The target is the Flp pilus assembly protein TadG from the Terrabacteria group, possibly a single domain of it.

Target sequence: MATFIVSSDSFSGHVFASQVGVKAEDLRARTDGDGANKLTDGKAQWRTGLSGLILDEQGNVIREDQGITVAILSKVDILRNVDYKLVGTIRVTPYVTNNNRQGLSIIADSVVPVKGNEQK

Starting binder sequence: DEDEESYEYRLRFGRRSFFFEVLVDEDDREFLEELEQLIRRFERSGPKFSFYEFLRDASEFFLRQ

Predicted structure:
């Protein structure tokens, strides 16, 4: 399998948001089939629940980018209905979903809110 | 993981360059030639496409094994 290592600029046309939110203390790590934490550079991969949202040139959300999952290596609170950008080195691993569609598993160092979108 | 190899690439769109790495298992090394051809195809198309679209297309080479 291949993993692409890219800069956050690769996702300049996206924001990432969750309709639910999750506190940093409640983030769950990705695990393998035996229940052990999957690691990147010795760090757990924390599931964010963020959806990838594709933007037009004006910054408006056009649609959800289906099949994207986002995990982070450093815990932060994920606020409900706040738009986030990916931070740091971005690892992208293609996978096949149960529906035989292409998905992308994204691991970022962390995420940061987009200014002016900090309120719910 | 111990059989992974890293390859560095540059994709140029007009005046922009996108640098990236690909970690591949030894068994998937044969698809790197197809990746390089895809890079050249996207570069010929110019700024019509985004780097993300390239990333999605490139990902398909490694999933269709």

All structures and outcomes here come from prediction, and no affinity has been measured.

The first variant changes binder valine 24 to tryptophan, and predicted affinity is much lower. Val24, on the binder's second strand, only grazes target Met1 and Ala2. Tryptophan packs against Ala2, so the contacts do not explain the loss; the large ring may fit poorly within the binder itself.

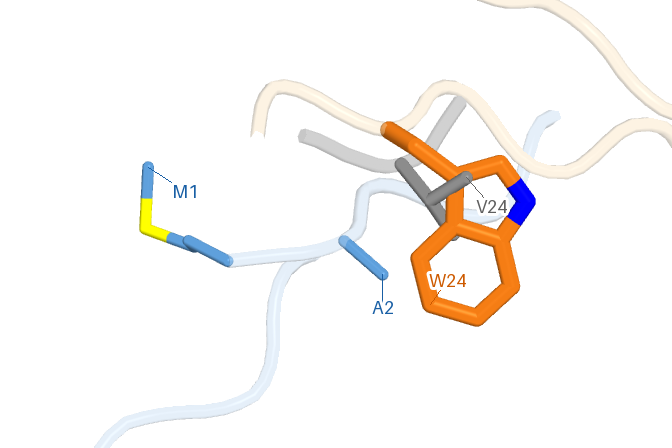
Valine 24 to tryptophan near target Met1 and Ala2, with the old side chain gray, the new one orange and target residues blue. Dashes in these pictures mark polar contacts in a single prediction; only those that persist from model to model count as bonds in the text.

Changing tyrosine 52 to glutamine and glutamate 60 to leucine, both in the second helix, gives a large predicted loss. Tyr52 lies against target Phe11, His14, Asp65 and Leu104 and hydrogen-bonds to Asp65. Glutamine reaches the target's Ser10 backbone but gives up Asp65 and Leu104. Leu60 packs on target Gln102, while binder Arg56 loses some of its bonding there. The missing ring is a plausible cause, though the replacements are not separated.

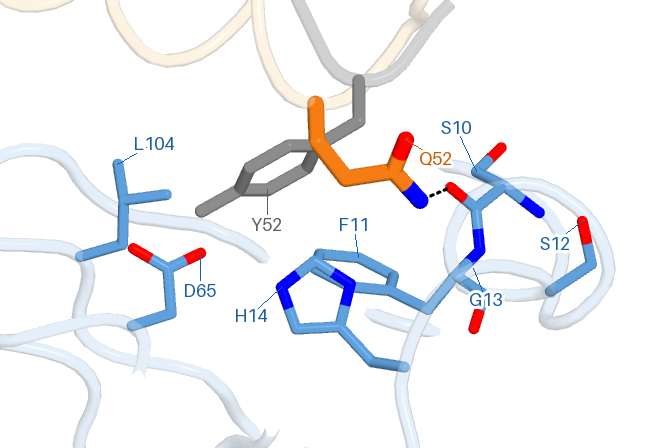
Tyrosine 52 to glutamine, with target Ser10, Phe11, His14, Asp65 and Leu104.

A variant with aspartate 25 to leucine and arginine 56 to lysine ranks worse than the current lead, still the starting design. Asp25, in a loop, hydrogen-bonds to the backbone of target Met1, which leucine hardly reaches. Arg56 forms a salt bridge with target Asp65, hydrogen-bonds to Gln102 and packs on Leu104. Lysine keeps only the salt bridge, suggesting that charge alone does not reproduce arginine's broad guanidinium group.

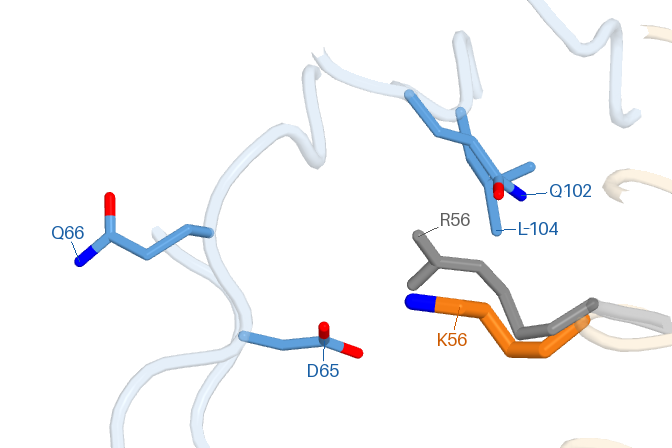
Arginine 56 to lysine, with target Asp65, Gln102 and Leu104.

Phenylalanine 51 to tryptophan, together with leucine 63 to glutamate, is predicted to be deleterious. Trp51 covers target Val6 and Ser10 just as phenylalanine does. Leu63, near the end of the second helix, rests on target Met1, Pro94, Tyr95, Val96 and Gln102, whereas glutamate makes no lasting contact. A carboxylate probably suits this largely nonpolar patch poorly.

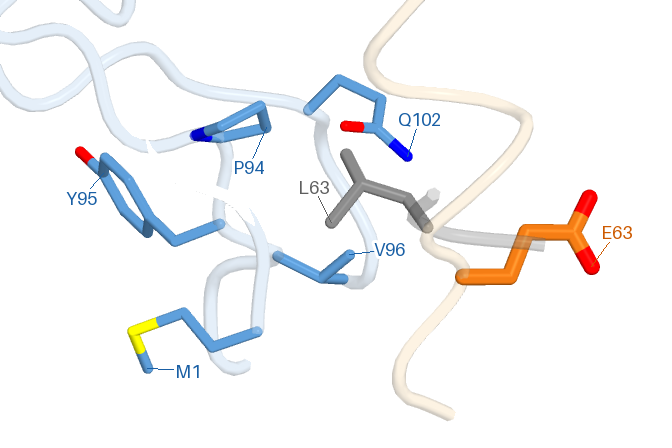
Leucine 63 to glutamate, with target Met1, Pro94, Tyr95, Val96 and Gln102.

Predicted affinity is lower with phenylalanine 62 to methionine and leucine 63 to glutamine. Flexible Met62 retains the ring's contacts with target Ala2 and Phe4 and adds Met1 and Pro94. Gln63 stays on target Pro94, Tyr95 and Val96 but leaves Met1 and Gln102. Either losing the aromatic ring or placing an amide on a nonpolar surface could be responsible.

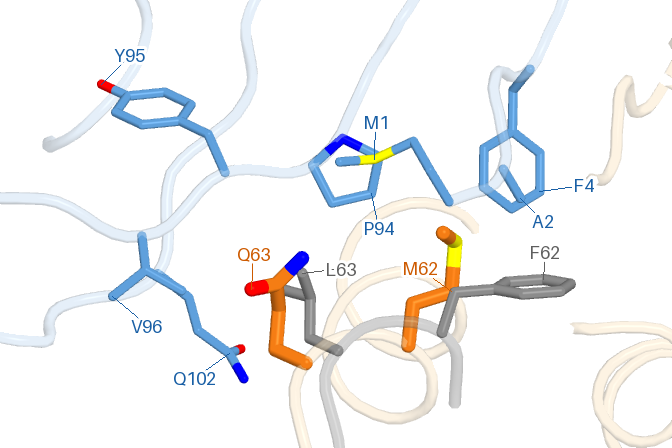
Phenylalanine 62 to methionine and leucine 63 to glutamine, with target Met1, Ala2, Phe4, Pro94, Tyr95, Val96 and Gln102.

Combining aspartate 25 to valine with arginine 56 to glutamate produces a predicted loss. Val25 preserves the main-chain hydrogen bond to target Met1 but cannot make one through its side chain. Glu56 abandons target Gln102 and Leu104 and puts a negative charge beside Asp65, presumably turning attraction into repulsion.

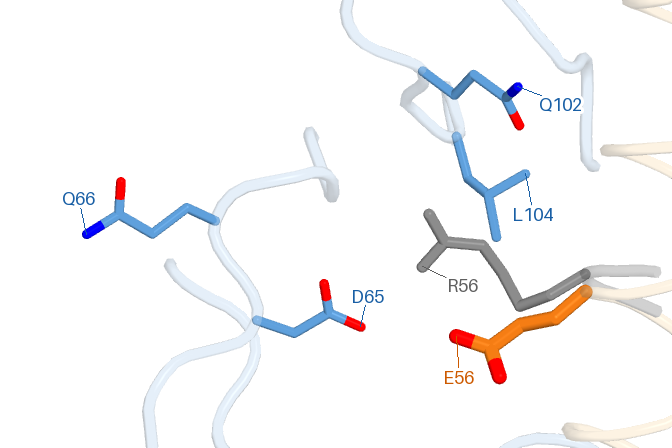
Arginine 56 to glutamate, with target Asp65, Gln102 and Leu104.

The variant with valine 24 to arginine ranks far worse. Like valine, arginine only brushes target Met1 and Ala2, and binder Asp28 loses its hydrogen bond to the Met1 backbone. Since tryptophan also fares badly here, the position seems to need a compact side chain, perhaps to keep neighboring residues in place.

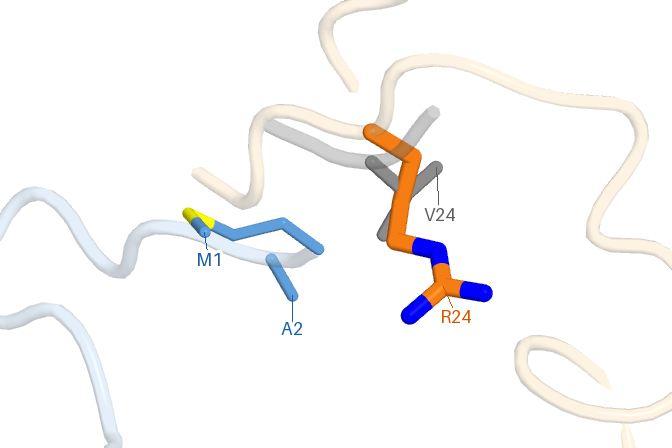
Valine 24 to arginine, with target Met1 and Ala2.

Phenylalanine 20 to tryptophan with leucine 63 to phenylalanine brings a large predicted loss. In the current lead, Phe20 on the second strand packs against target Phe4, and Leu63 covers the patch around target Pro94. Both replacements add bulk, but the variant cannot be placed reliably on the target, so its contacts offer no explanation.

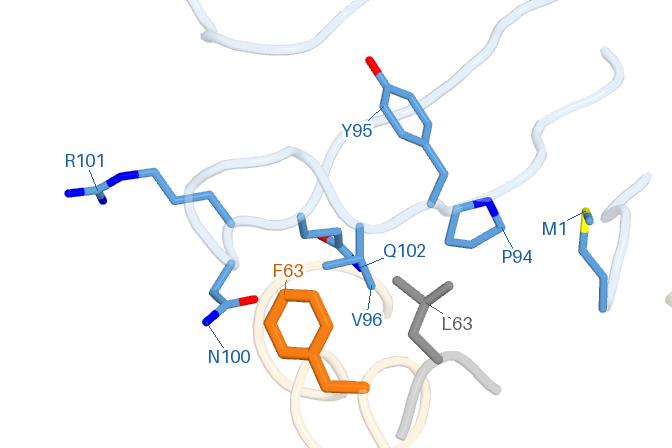
Leucine 63 to phenylalanine, with target Met1, Pro94, Tyr95, Val96 and Gln102.

With alanine 58 to lysine, predicted affinity is much lower. The methyl group of Ala58 sits against target Phe4 from the second helix, while lysine finds no stable partner. Binder Phe18 and Phe31 gain contacts, but Phe51 leaves target Ser10 and Arg56 loses part of its bonding to Gln102. A long, charged side chain probably cannot fit here without shifting the helix.

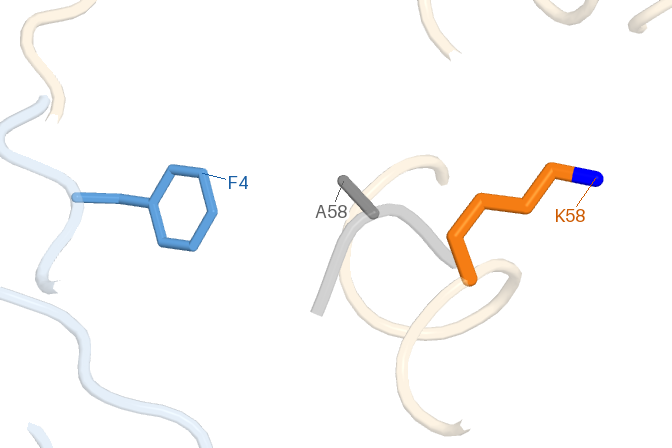
Alanine 58 to lysine, with target Phe4.

Changing glutamate 4 to arginine and aspartate 28 to glutamate yields a predicted gain. Glu4, in a binder loop, has no persistent target contact, but arginine hydrogen-bonds to target Thr3 and the Met1 backbone. In the first helix, Asp28 bonds to the Met1 backbone; the longer glutamate bonds to the Ala2 backbone instead and packs on both residues. Greater reach may help at either position. Both replacements are carried forward in the new lead.

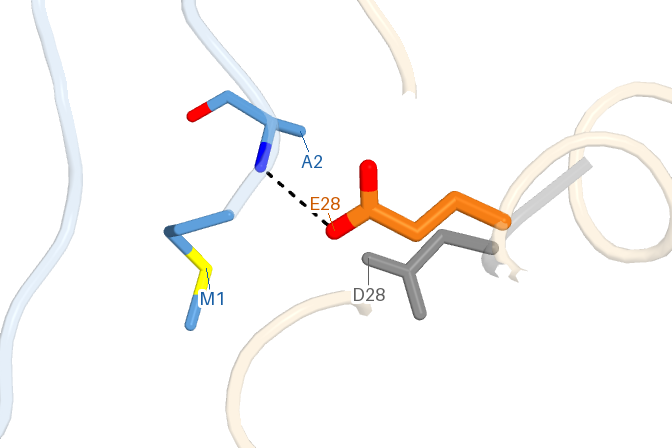
Aspartate 28 to glutamate, with target Met1 and Ala2.

Phenylalanine 51 to tyrosine plus leucine 63 to phenylalanine ranks worse than this lead. Tyr51 no longer packs on target Val6 and only skims Asp9 and Ser10, perhaps because its hydroxyl resists burial. Phe63 exchanges target Met1 for Val96, and binder Glu60 loses a hydrogen bond to Gln102. Either replacement could contribute.

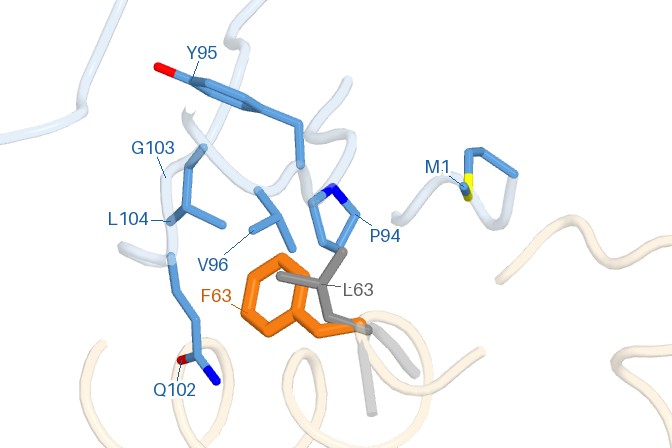
Leucine 63 to phenylalanine, with target Met1, Pro94, Tyr95, Val96 and Gln102.

Tyrosine 52 to lysine is predicted to be deleterious. Lysine forms a salt bridge with target Asp65 and still packs on His14 and Leu104, but loses Phe11. Binder Arg56 and Glu60 also give up bonding to target Gln102. A complementary charge apparently does not compensate for a ring that both covers Phe11 and presents a hydroxyl to Asp65.

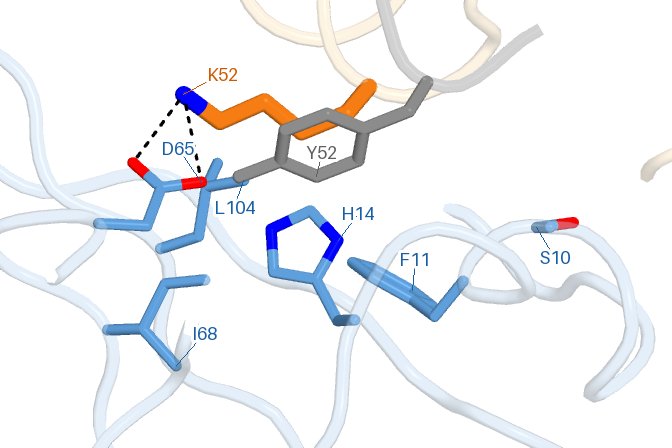
Tyrosine 52 to lysine, with target Phe11, His14, Asp65 and Leu104.

Predicted affinity is higher with phenylalanine 19 to proline, and this variant becomes the current lead. Neither residue makes lasting contact with the target from this position on the second strand. Binder Arg56 gains packing on target Gln102, but the contacts do not really explain the improvement. Proline may restrict the backbone to a shape that suits the adjoining interface residues.

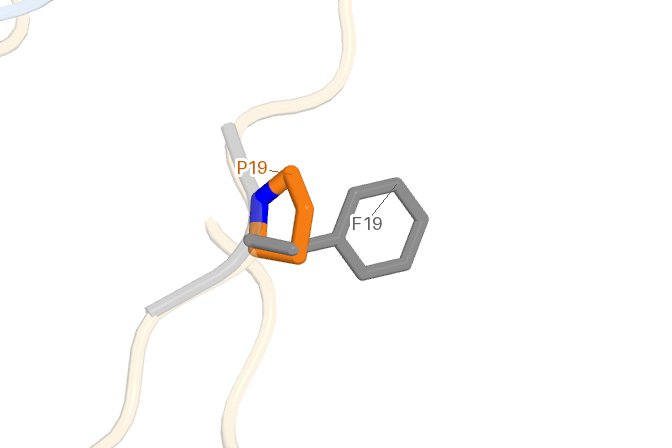
Phenylalanine 19 to proline, with no target residue close enough to be drawn.

A large predicted loss follows aspartate 25 to leucine with alanine 58 to proline. Asp25 only grazes target Met1 in the current lead, and leucine has no stable contact. Pro58 loses alanine's packing on target Phe4, binder Glu28 leaves Ala2, and Arg56 acquires a bond to the Gln66 backbone. Proline lacks the amide hydrogen needed within a helix, so distortion may underlie this rearrangement, although Leu25 could contribute.

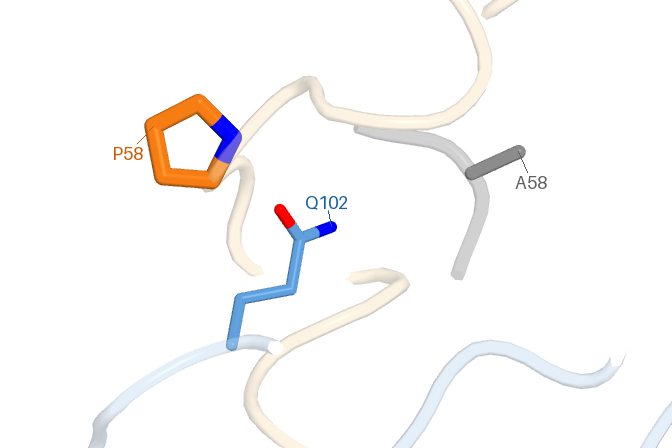
Alanine 58 to proline near target Gln102, with the old binder laid onto the new pose.

Arginine 4 to lysine is predicted to be neutral, and the current lead keeps arginine. Lysine preserves the hydrogen bond to the target's Met1 backbone but not that to Thr3, while binder Asp25 regains a bond to Met1. Either long, basic side chain seems adequate, and the Thr3 bond appears dispensable.

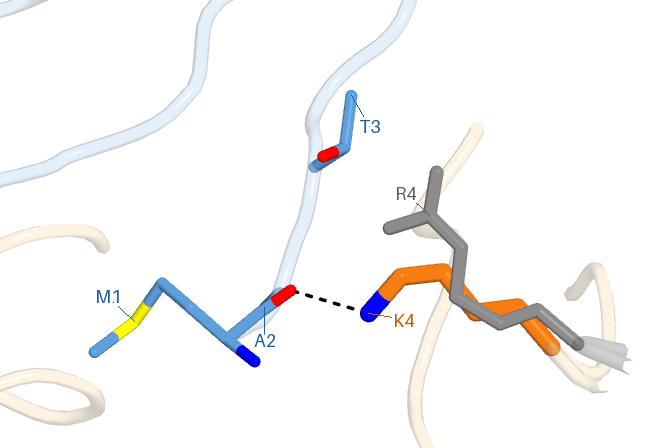
Arginine 4 to lysine, with target Met1, Ala2 and Thr3.

Phenylalanine 20 to tyrosine and tyrosine 52 to glutamate together rank far worse. Tyr20 keeps target Phe4 and adds Val6, although it brings a hydroxyl toward nonpolar side chains. Glu52 still touches target Phe11 and His14, but loses Leu104 and replaces the hydrogen bond to Asp65 with a nearby like charge. Repulsion probably compounds the loss of the ring, though Tyr20 may share the cost.

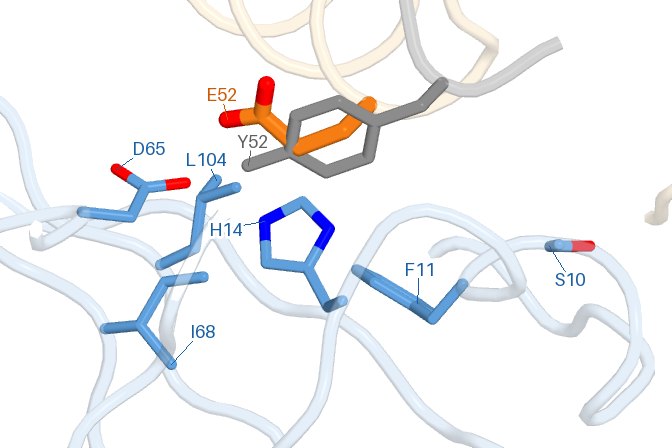
Tyrosine 52 to glutamate, with target Phe11, His14, Asp65 and Leu104.

Predicted affinity is about the same with glutamate 28 to valine and leucine 63 to isoleucine, and neither is retained. Val28 packs on target Met1 but loses Ala2. Binder Arg4 releases the Met1 backbone while Asp25 bonds to it, possibly compensating. Ile63 keeps all of leucine's partners except Met1, consistent with this patch accepting a branched aliphatic side chain of similar size.

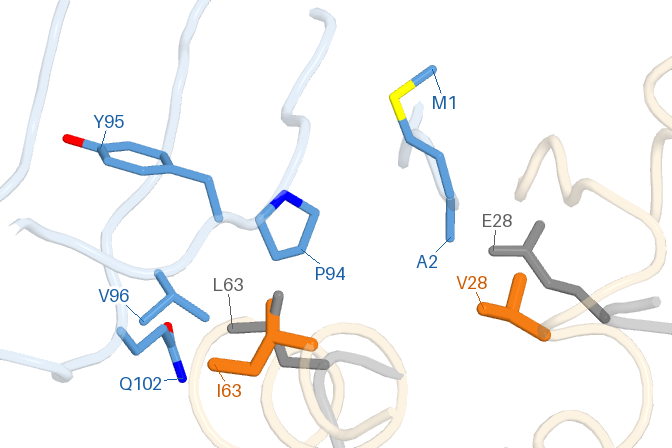
Glutamate 28 to valine and leucine 63 to isoleucine, with target Met1, Ala2, Pro94, Tyr95, Val96 and Gln102.

Valine 22 to isoleucine with serine 59 to threonine is predicted to be beneficial. Each adds a methyl group. On the second strand, Ile22 extends valine's packing on target Phe4 to Ala2. In the second helix, Ser59 touches only target Pro94, whereas threonine also packs on Phe4 and Leu104 and hydrogen-bonds to Gln102. Binder Glu60 gains contact with Gln102 as Arg56 loses some. The replacements probably fill small gaps, though their shares are unknown, and both pass into the new lead.

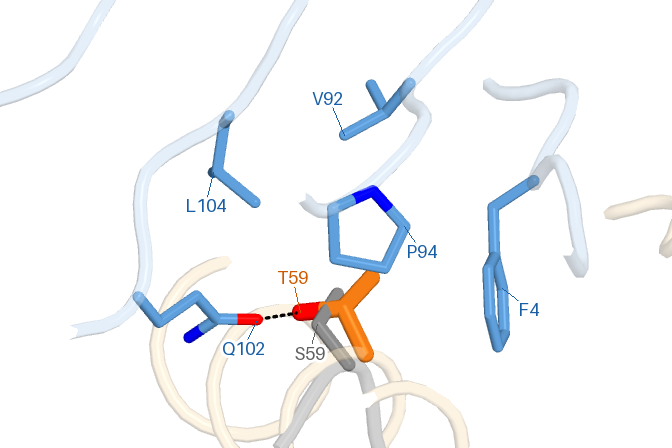
Serine 59 to threonine, with target Phe4, Pro94, Gln102 and Leu104.

Leucine 63 to phenylalanine, made alone, gives a large predicted loss. The ring keeps target Pro94, Val96 and Gln102 but loses Tyr95. Farther along the same helix, Leu55 leaves target Val92 and Arg56 loses hydrogen bonds to Gln102. The rigid ring probably keeps the helix from seating properly, which fits the earlier variants containing Phe63.

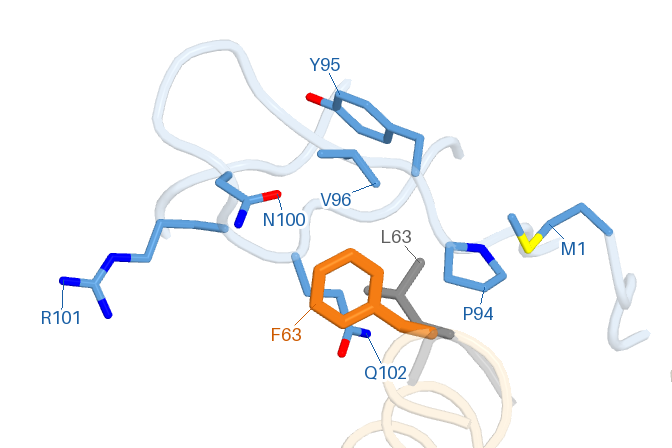
Leucine 63 to phenylalanine, with target Pro94, Tyr95, Val96 and Gln102.

The best design carries glutamate 4 to arginine, phenylalanine 19 to proline, valine 22 to isoleucine, aspartate 28 to glutamate and serine 59 to threonine. It ranks far better than the starting design, and its interface is predicted with confidence.

Final binder sequence: DEDRESYEYRLRFGRRSFPFEILVDEDEREFLEELEQLIRRFERSGPKFSFYEFLRDATEFFLRQ

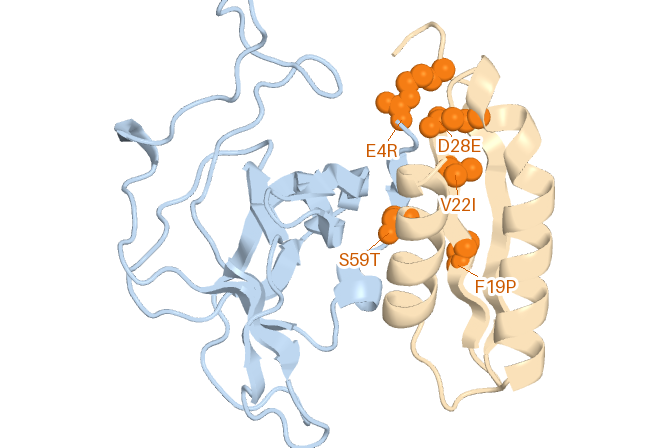
The whole final complex, with the target pale blue, the binder pale orange and side chains that differ from the start as orange spheres.

The predictions favor a binder that pairs a strand with the target's first strand and lays a helix alongside. Binder Glu21 and Leu23 make backbone hydrogen bonds with target Ile5 and Thr3, while Phe20, Ile22, Leu55, Ala58, Thr59 and Phe62 surround target Phe4 with nonpolar surface. Binder Phe51 covers target Val6 and Ser10. Around target Met1 and Ala2, Arg4, Asp25 and Glu28 supply hydrogen bonds in a more adaptable arrangement, and lysine serves equally at binder position 4.

Along the helix, the predictions favor tyrosine at 52 and arginine at 56, which combine packing with polar bonds to target Asp65, and a branched aliphatic residue at 63 against target Pro94, Tyr95 and Val96. Away from the target, proline is preferred to phenylalanine at binder position 19. The changes to avoid are bulky residues at binder position 24, lysine or proline at 58, loss of the ring at 52 and phenylalanine at 63. Paired replacements also argue, less directly, against polar residues at 63 and negative charges beside target Asp65.